The DUF2007 domain-containing protein from Planococcaceae poses a problem of mixed chemistry. The site is a helix and a neighbouring stretch of loop and strand, where tyrosine rings and aliphatic side chains lie among polar and charged groups. A binder has to cover the greasy parts while leaving the polar ones with hydrogen-bond partners.

Target: MLFSKHKCLIYTAFGNEKYYRVVNKLIEYGVSYETVSISRPSLNVNFARNNTTQYDIYVKEEDKHKAQQVIHV

Starting nanobody: EVQLVESGGGQVETGGSLRLSCQASGSTSSIEAYAWFRQRPGKEREFVATIFTIDNPTTYGSSVKGRFTISRDNAKSTVYLQMNSLKPEDTAVYYCYASMNPSESWGQGTQVTVSS

A model of the two together, with the target as the first chain:
Amino acid sequence: MLFSKHKCLIYTAFGNEKYYRVVNKLIEYGVSYETVSISRPSLNVNFARNNTTQYDIYVKEEDKHKAQQVIHV
Amino acid sequence: EVQLVESGGGQVETGGSLRLSCQASGSTSSIEAYAWFRQRPGKEREFVATIFTIDNPTTYGSSVKGRFTISRDNAKSTVYLQMNSLKPEDTAVYYCYASMNPSESWGQGTQVTVSS
Repeated sequence: MLFSKHKCLIYTAFGNEKYYRVVNKLIEYGVSYETVSISRPSLNVNFARNNTTQYDIYVKEEDKHKAQQVIHV
Repeated sequence: EVQLVESGGGQVETGGSLRLSCQASGSTSSIEAYAWFRQRPGKEREFVATIFTIDNPTTYGSSVKGRFTISRDNAKSTVYLQMNSLKPEDTAVYYCYASMNPSESWGQGTQVTVSS
């Protein structure tokens, strides 16, 4: 269930590897998070594009500064 | 909703080993990550290890890296913490944690005591 409207987007990750790296930092430092994932099929089938999931990672407004600090450590 | 139950704690001598288990029940398919935390006497709860359920990548706290191993048995919805080369400073209540995004669950904890 998503947080209330008192949440802050702190990072947008493309692909699982980047996503797990970021949320691992949040878990490690005890920051609760909420993720909205967006998977879009590519309409450009002639290109060698991967269908990378976009992850929008939110934290409670009160945790914004802590989250911003820990995801770059 | 997910419930977590830890087991395997106890008393062991310095240099010894213990294996903790955490059994998950309920909506376990929703679990994105498991972790272990611990609370040492007089200290705040601190991170020990994490494992993600997709591809099983792991991360460890610096004080336990090289001595502890987190692992899981997917079929049993169970996560383990193998603790080797135990030291008195590893004495703590160890907590299992699961992230279901955005929710989380905590176990009740299991005591590990490492004697000199």

All structures here are predicted, and binding outcomes are computed from them, not measured. Numbering is sequential along each chain, with no antibody scheme.

At the start, the binder's F52 lies across target Y20, V23, N24 and I27. Binder F37 and Y97 also meet target I27, and binder F47 rests on target E28. CDR1 reaches target Y19 and Y33, while CDR3 runs along target Y33 to T35. Each candidate is made from the incumbent, the best design so far.

## Candidate 1

The predicted interaction between the target and the E32→D + T59→Y variant benefits greatly. In CDR1, the shorter aspartate keeps the hydrogen bonds to target Y19 and Y33 but gives up packing against Y19. In CDR2, tyrosine trades threonine's hydrogen bond to target N24 for broad contact with target Y20, R21 and N24. The backbone of binder I54 also gains a hydrogen bond to target Y20. Fuller coverage of the helix plausibly helps, though the two edits cannot be separated. Both carry forward into the new incumbent.

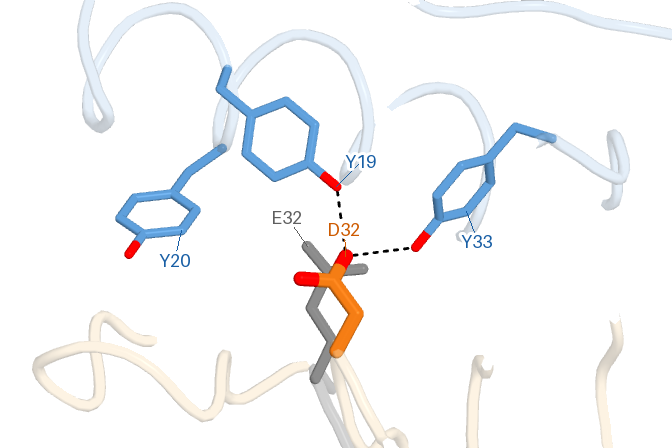
E32→D beside target Y19, Y20 and Y33, with the old side chain gray, the new one orange and target residues blue. These views use one predicted model apiece and draw its polar contacts as dashes; some don't hold up in repeat predictions, and the text doesn't count them.

## Candidate 2

I54→L + P102→H yields a binder predicted to grip the target far less firmly than the incumbent. Binder I54 bonds to target Y20 through its backbone, which leucine could in principle preserve. P102, in CDR3, nestles against target M1, L2 and E34, where histidine may be too bulky. The variant has no reliable pose in which to check this, and the incumbent stays.

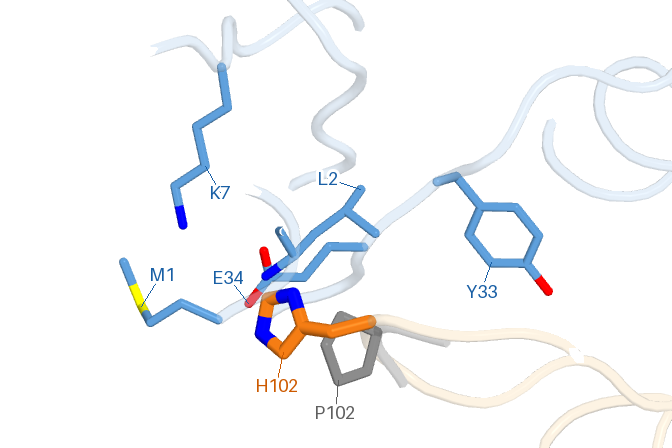
P102→H laid onto the incumbent's pose, near target M1, L2, K7, Y33 and E34.

## Candidate 3

When P57→M + Y59→L is introduced into the incumbent, modelled binding declines sharply. Both original CDR2 residues touch target Y20, and the tyrosine extends over target R21 and N24. The variant cannot be placed with confidence, but losing proline's rigidity and a broad ring together could loosen this patch. Neither edit is kept.

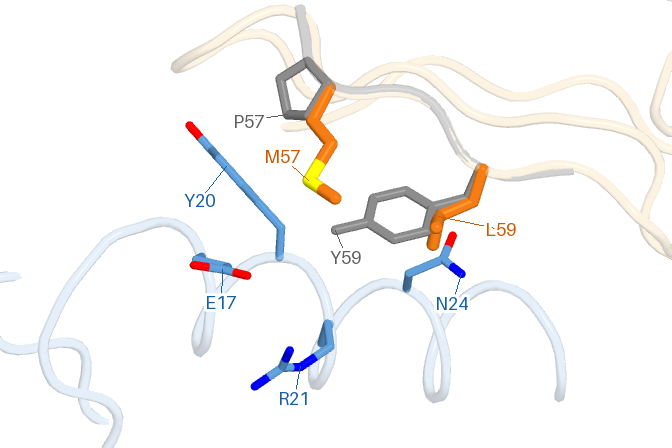
P57→M + Y59→L laid onto the incumbent's pose, with target E17, Y20, R21 and N24.

## Candidate 4

With D32→L + Y59→E, the expected affinity for the target falls steeply. Leucine cannot make aspartate's hydrogen bonds to target Y19 and Y33. Glutamate might pair with target R21, but lacks tyrosine's flat face for covering the helix. Either loss could explain why no dependable pose emerges, and the incumbent stands.

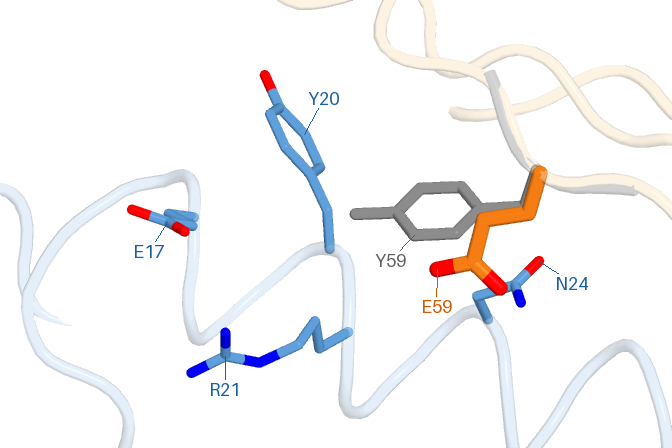
Y59→E laid onto the incumbent's pose, with target E17, Y20, R21 and N24.

## Candidate 5

Next comes F52→S + P57→L; binding drops heavily, per the model. Serine is too small to replace the phenyl ring over target Y20, V23, N24 and I27, and leucine removes the proline beside target Y20. The new contacts are uncertain, so lost hydrophobic burial is only an inference. The pair is discarded.

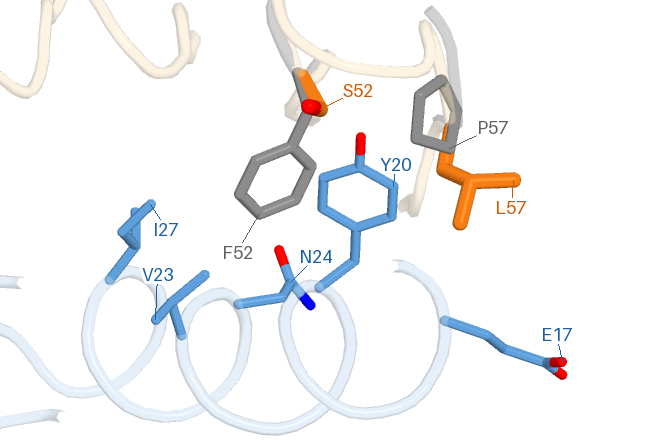
F52→S + P57→L laid onto the incumbent's pose, with target E17, Y20, V23, N24 and I27.

## Candidate 6

The computed interaction between the target and the F52→N + P102→T variant suffers badly. The binder docks differently: asparagine leaves the helix patch that phenylalanine covered, touching target Y11 and T12 and bonding to the T12 backbone. Threonine finds no consistent partner, whereas proline met target M1, L2 and E34. The new polar contact appears to be poor compensation, and the incumbent remains.

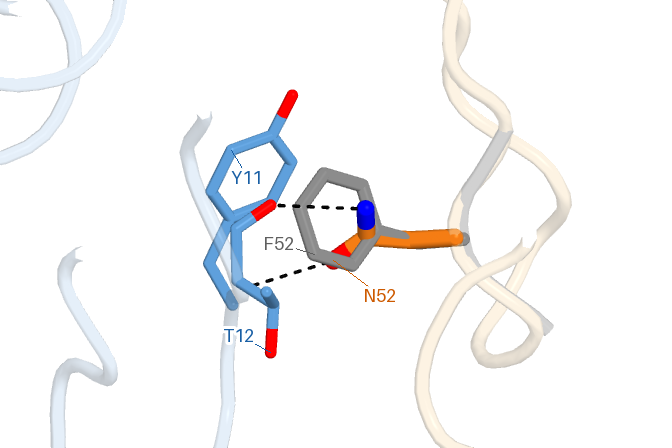
F52→N beside target Y11 and T12, with the old binder laid onto the new pose.

## Candidate 7

F52→Y + P102→H gives a binder expected to hold the target much less firmly than the incumbent. No trustworthy pose results. Tyrosine keeps the ring but brings a hydroxyl to a patch that includes target V23 and I27, where burying it could be costly. Histidine again replaces the proline near the target's N-terminus, however, so the hydroxyl cannot be singled out. Both edits are dropped.

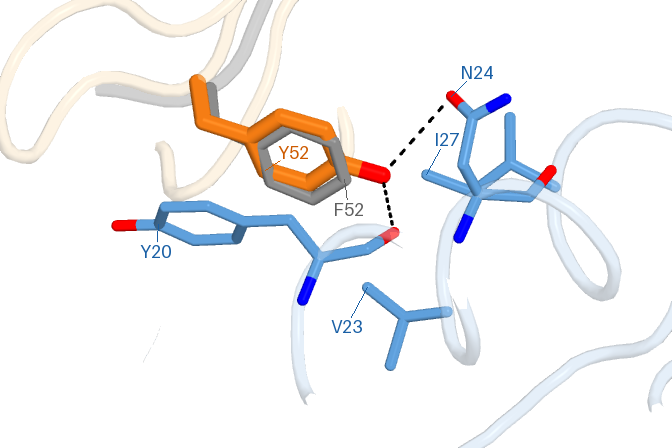
F52→Y with target Y20, V23, N24 and I27.

## Candidate 8

Once D32→V + T50→W enters the incumbent, predicted binding declines severely. Binder D32 hydrogen-bonds to target Y19 and Y33, and binder T50, in CDR2, to target N24. Valine has no polar side-chain group, and tryptophan probably overfills threonine's space, although the variant's placement is unresolved. The incumbent is retained.

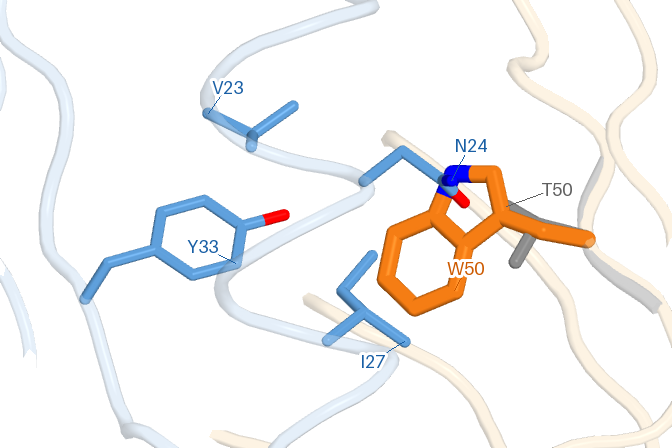
T50→W laid onto the incumbent's pose, with target V23, N24, I27 and Y33.

## Candidate 9

With P57→I + Y59→T, computed affinity falls far below the incumbent's. The edits remove two rings that lean on target Y20, and no convincing pose remains. The starting design did dock with threonine at 59, which hints that the proline matters too, though that design also differed at binder position 32. Neither edit survives.

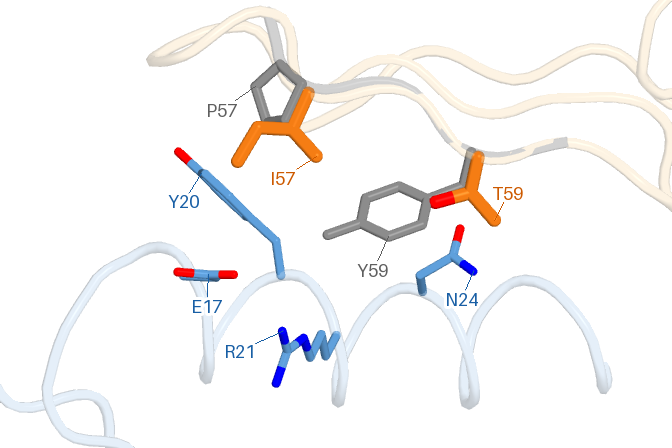
P57→I + Y59→T with target E17, Y20, R21 and N24.

## Candidate 10

This candidate carries F52→E + S99→T; binding drops sharply, per the model. Glutamate puts a charge where phenylalanine covered target V23 and I27, probably at a high desolvation cost. In CDR3, threonine retains a hydroxyl like the one serine offers target Y33, but the pose is too uncertain to say whether that bond persists. The incumbent is unchanged.

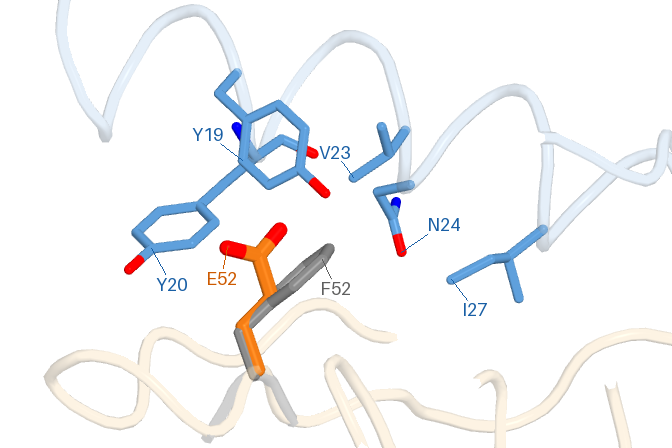
F52→E laid onto the incumbent's pose, with target Y19, Y20, V23, N24 and I27.

## Candidate 11

The modelled interaction between the target and the I54→F + N101→V variant suffers greatly. Binder N101 lies against target E34 and T35 and hydrogen-bonds to the T35 backbone, which a valine side chain cannot do. Phenylalanine might also disturb the CDR2 backbone's bond to target Y20. With no clear pose, both explanations remain conjecture, and the pair is set aside.

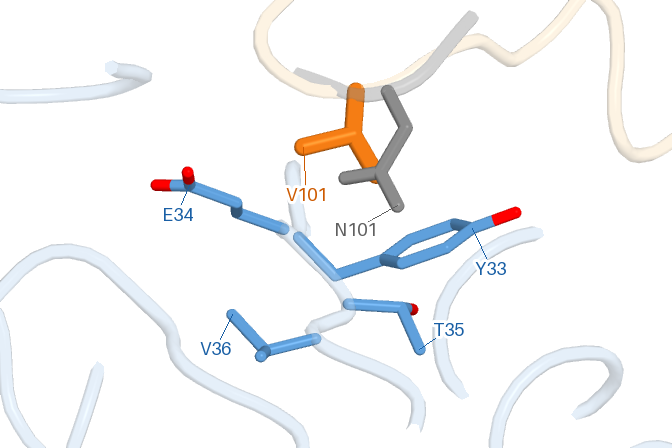
N101→V laid onto the incumbent's pose, with target Y33, E34, T35 and V36.

## Candidate 12

P57→V + Y59→T produces a binder whose predicted grip is far weaker than the incumbent's. As in candidate 9, a β-branched residue replaces the proline on target Y20, the ring over target R21 and N24 goes, and the docking is unsettled. Valine's smaller size brings no rescue, so the incumbent stays.

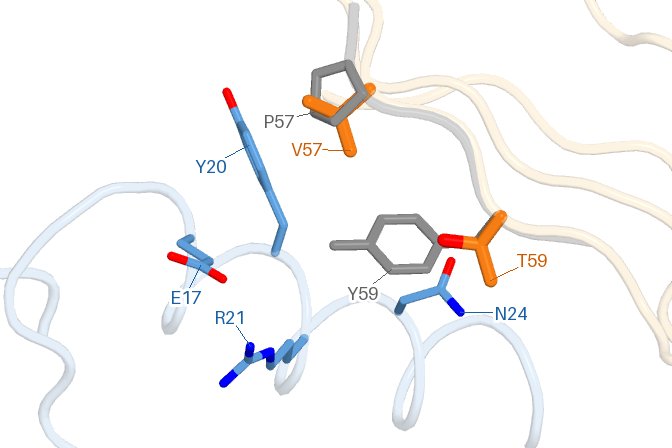
P57→V + Y59→T with target E17, Y20, R21 and N24.

## Candidate 13

When F52→Y + P57→I is introduced, computed binding declines steeply. Both original residues contact target Y20, so changing them together may spoil the fit around that ring. No reliable geometry confirms this, and neither edit has been tested alone. They are not carried forward.

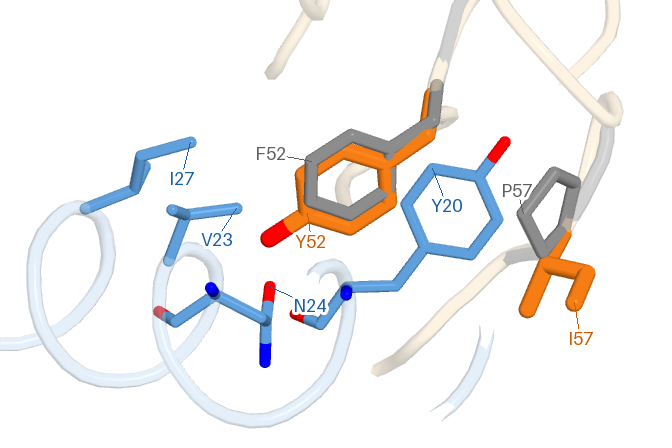
F52→Y + P57→I laid onto the incumbent's pose, with target Y20, V23, N24 and I27.

## Candidate 14

With Y59→M + N101→H, predicted affinity falls a long way. Flexible methionine may cover target Y20, R21 and N24 less well than tyrosine, and histidine may miss the geometry of asparagine's bond to the target T35 backbone. The variant's own contacts cannot be established, and the incumbent holds.

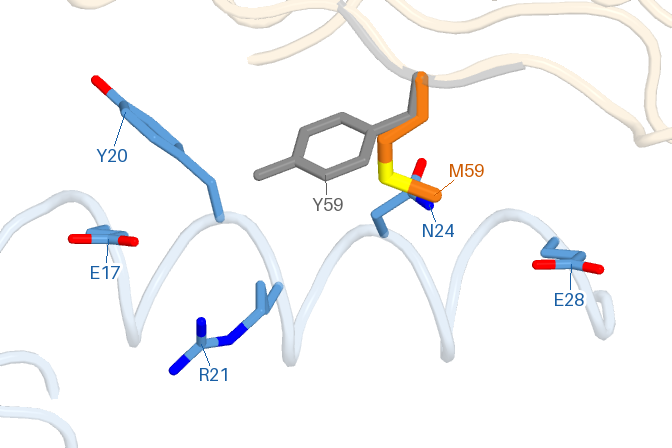
Y59→M laid onto the incumbent's pose, with target E17, Y20, R21, N24 and E28.

## Candidate 15

Here the edits are I54→L + P102→K; binding drops heavily, per the model. Lysine could in principle pair with target E34, but its long chain may fit poorly where proline met target M1 and L2. Leucine, shared with candidate 2, could instead upset the backbone bond to target Y20. No credible pose distinguishes these possibilities, and both edits are left behind.

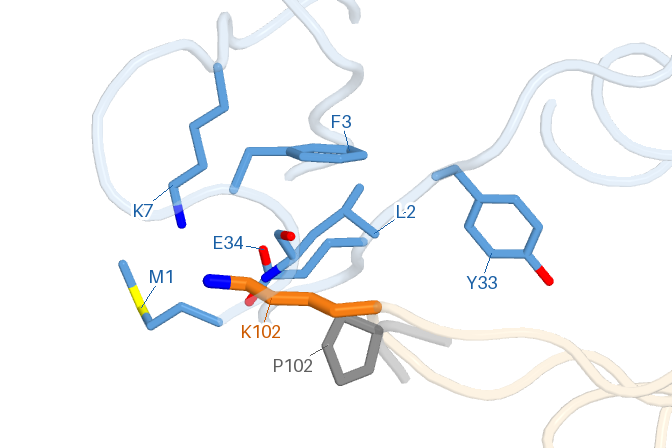
P102→K laid onto the incumbent's pose, with target M1, L2, F3, K7, Y33 and E34.

## Candidate 16

The predicted interaction between the target and the S99→A + P102→G variant benefits. Alanine exchanges serine's hydrogen bond to target Y33 for packing against it. Glycine gives up proline's contacts with target M1, L2 and E34 and forms a backbone-to-backbone hydrogen bond with target Y33. Binder S103 gains a hydrogen bond to the target M1 backbone, and binder E104 one to target S32. Smaller residues and a freer backbone may let CDR3 settle closer, though the credit belongs to the pair. Both edits are kept.

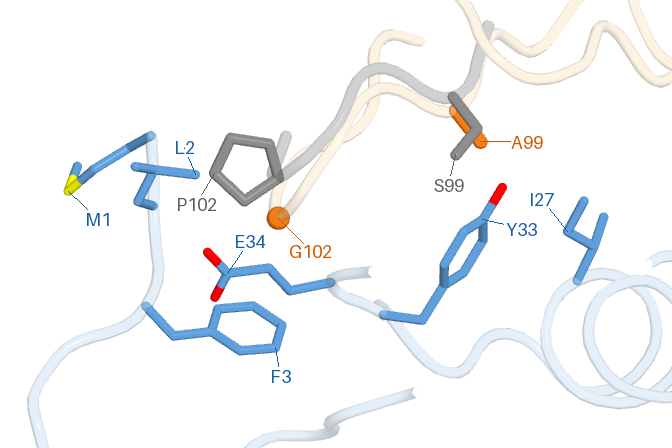
S99→A + P102→G with target M1, L2, F3, I27, Y33 and E34.

## What the target asks of a binder

The best design overall is candidate 16, carrying E32→D + T59→Y + S99→A + P102→G. It is predicted to bind far better than the start, with moderate confidence in the modelled interface.

Final sequence: EVQLVESGGGQVETGGSLRLSCQASGSTSSIDAYAWFRQRPGKEREFVATIFTIDNPTYYGSSVKGRFTISRDNAKSTVYLQMNSLKPEDTAVYYCYAAMNGSESWGQGTQVTVSS

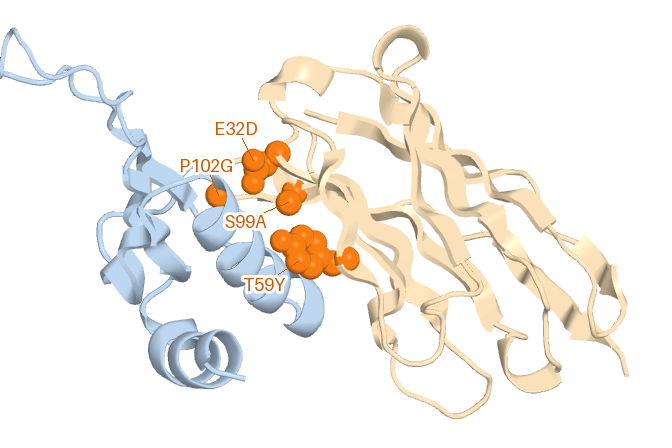
The final complex, with the target pale blue, the binder pale orange and side chains that differ from the start as orange spheres.

The predictions favor rings over the target helix: binder F52 on the hydrophobic patch, P57 and Y59 around target Y20, and F37, F47 and Y97 towards target I27 and E28. Around these they favor short polar side chains, with binder D32 bonding to target Y19 and Y33, binder T50 to target N24, and binder N101 to the target T35 backbone. Binder I54 contributes through its backbone. In CDR3, alanine at 99 with glycine at 102 is preferred, apparently letting the loop hydrogen-bond along target S32, Y33 and M1.

Because every edit came in a pair, the warnings for individual binder positions are inferences. The predictions argue against polar or charged replacements at 52, giving up the rings at 57 and 59, and hydrophobic residues at 32 or 101. They also discourage replacing the isoleucine at 54 or adding bulk at 50 or 102.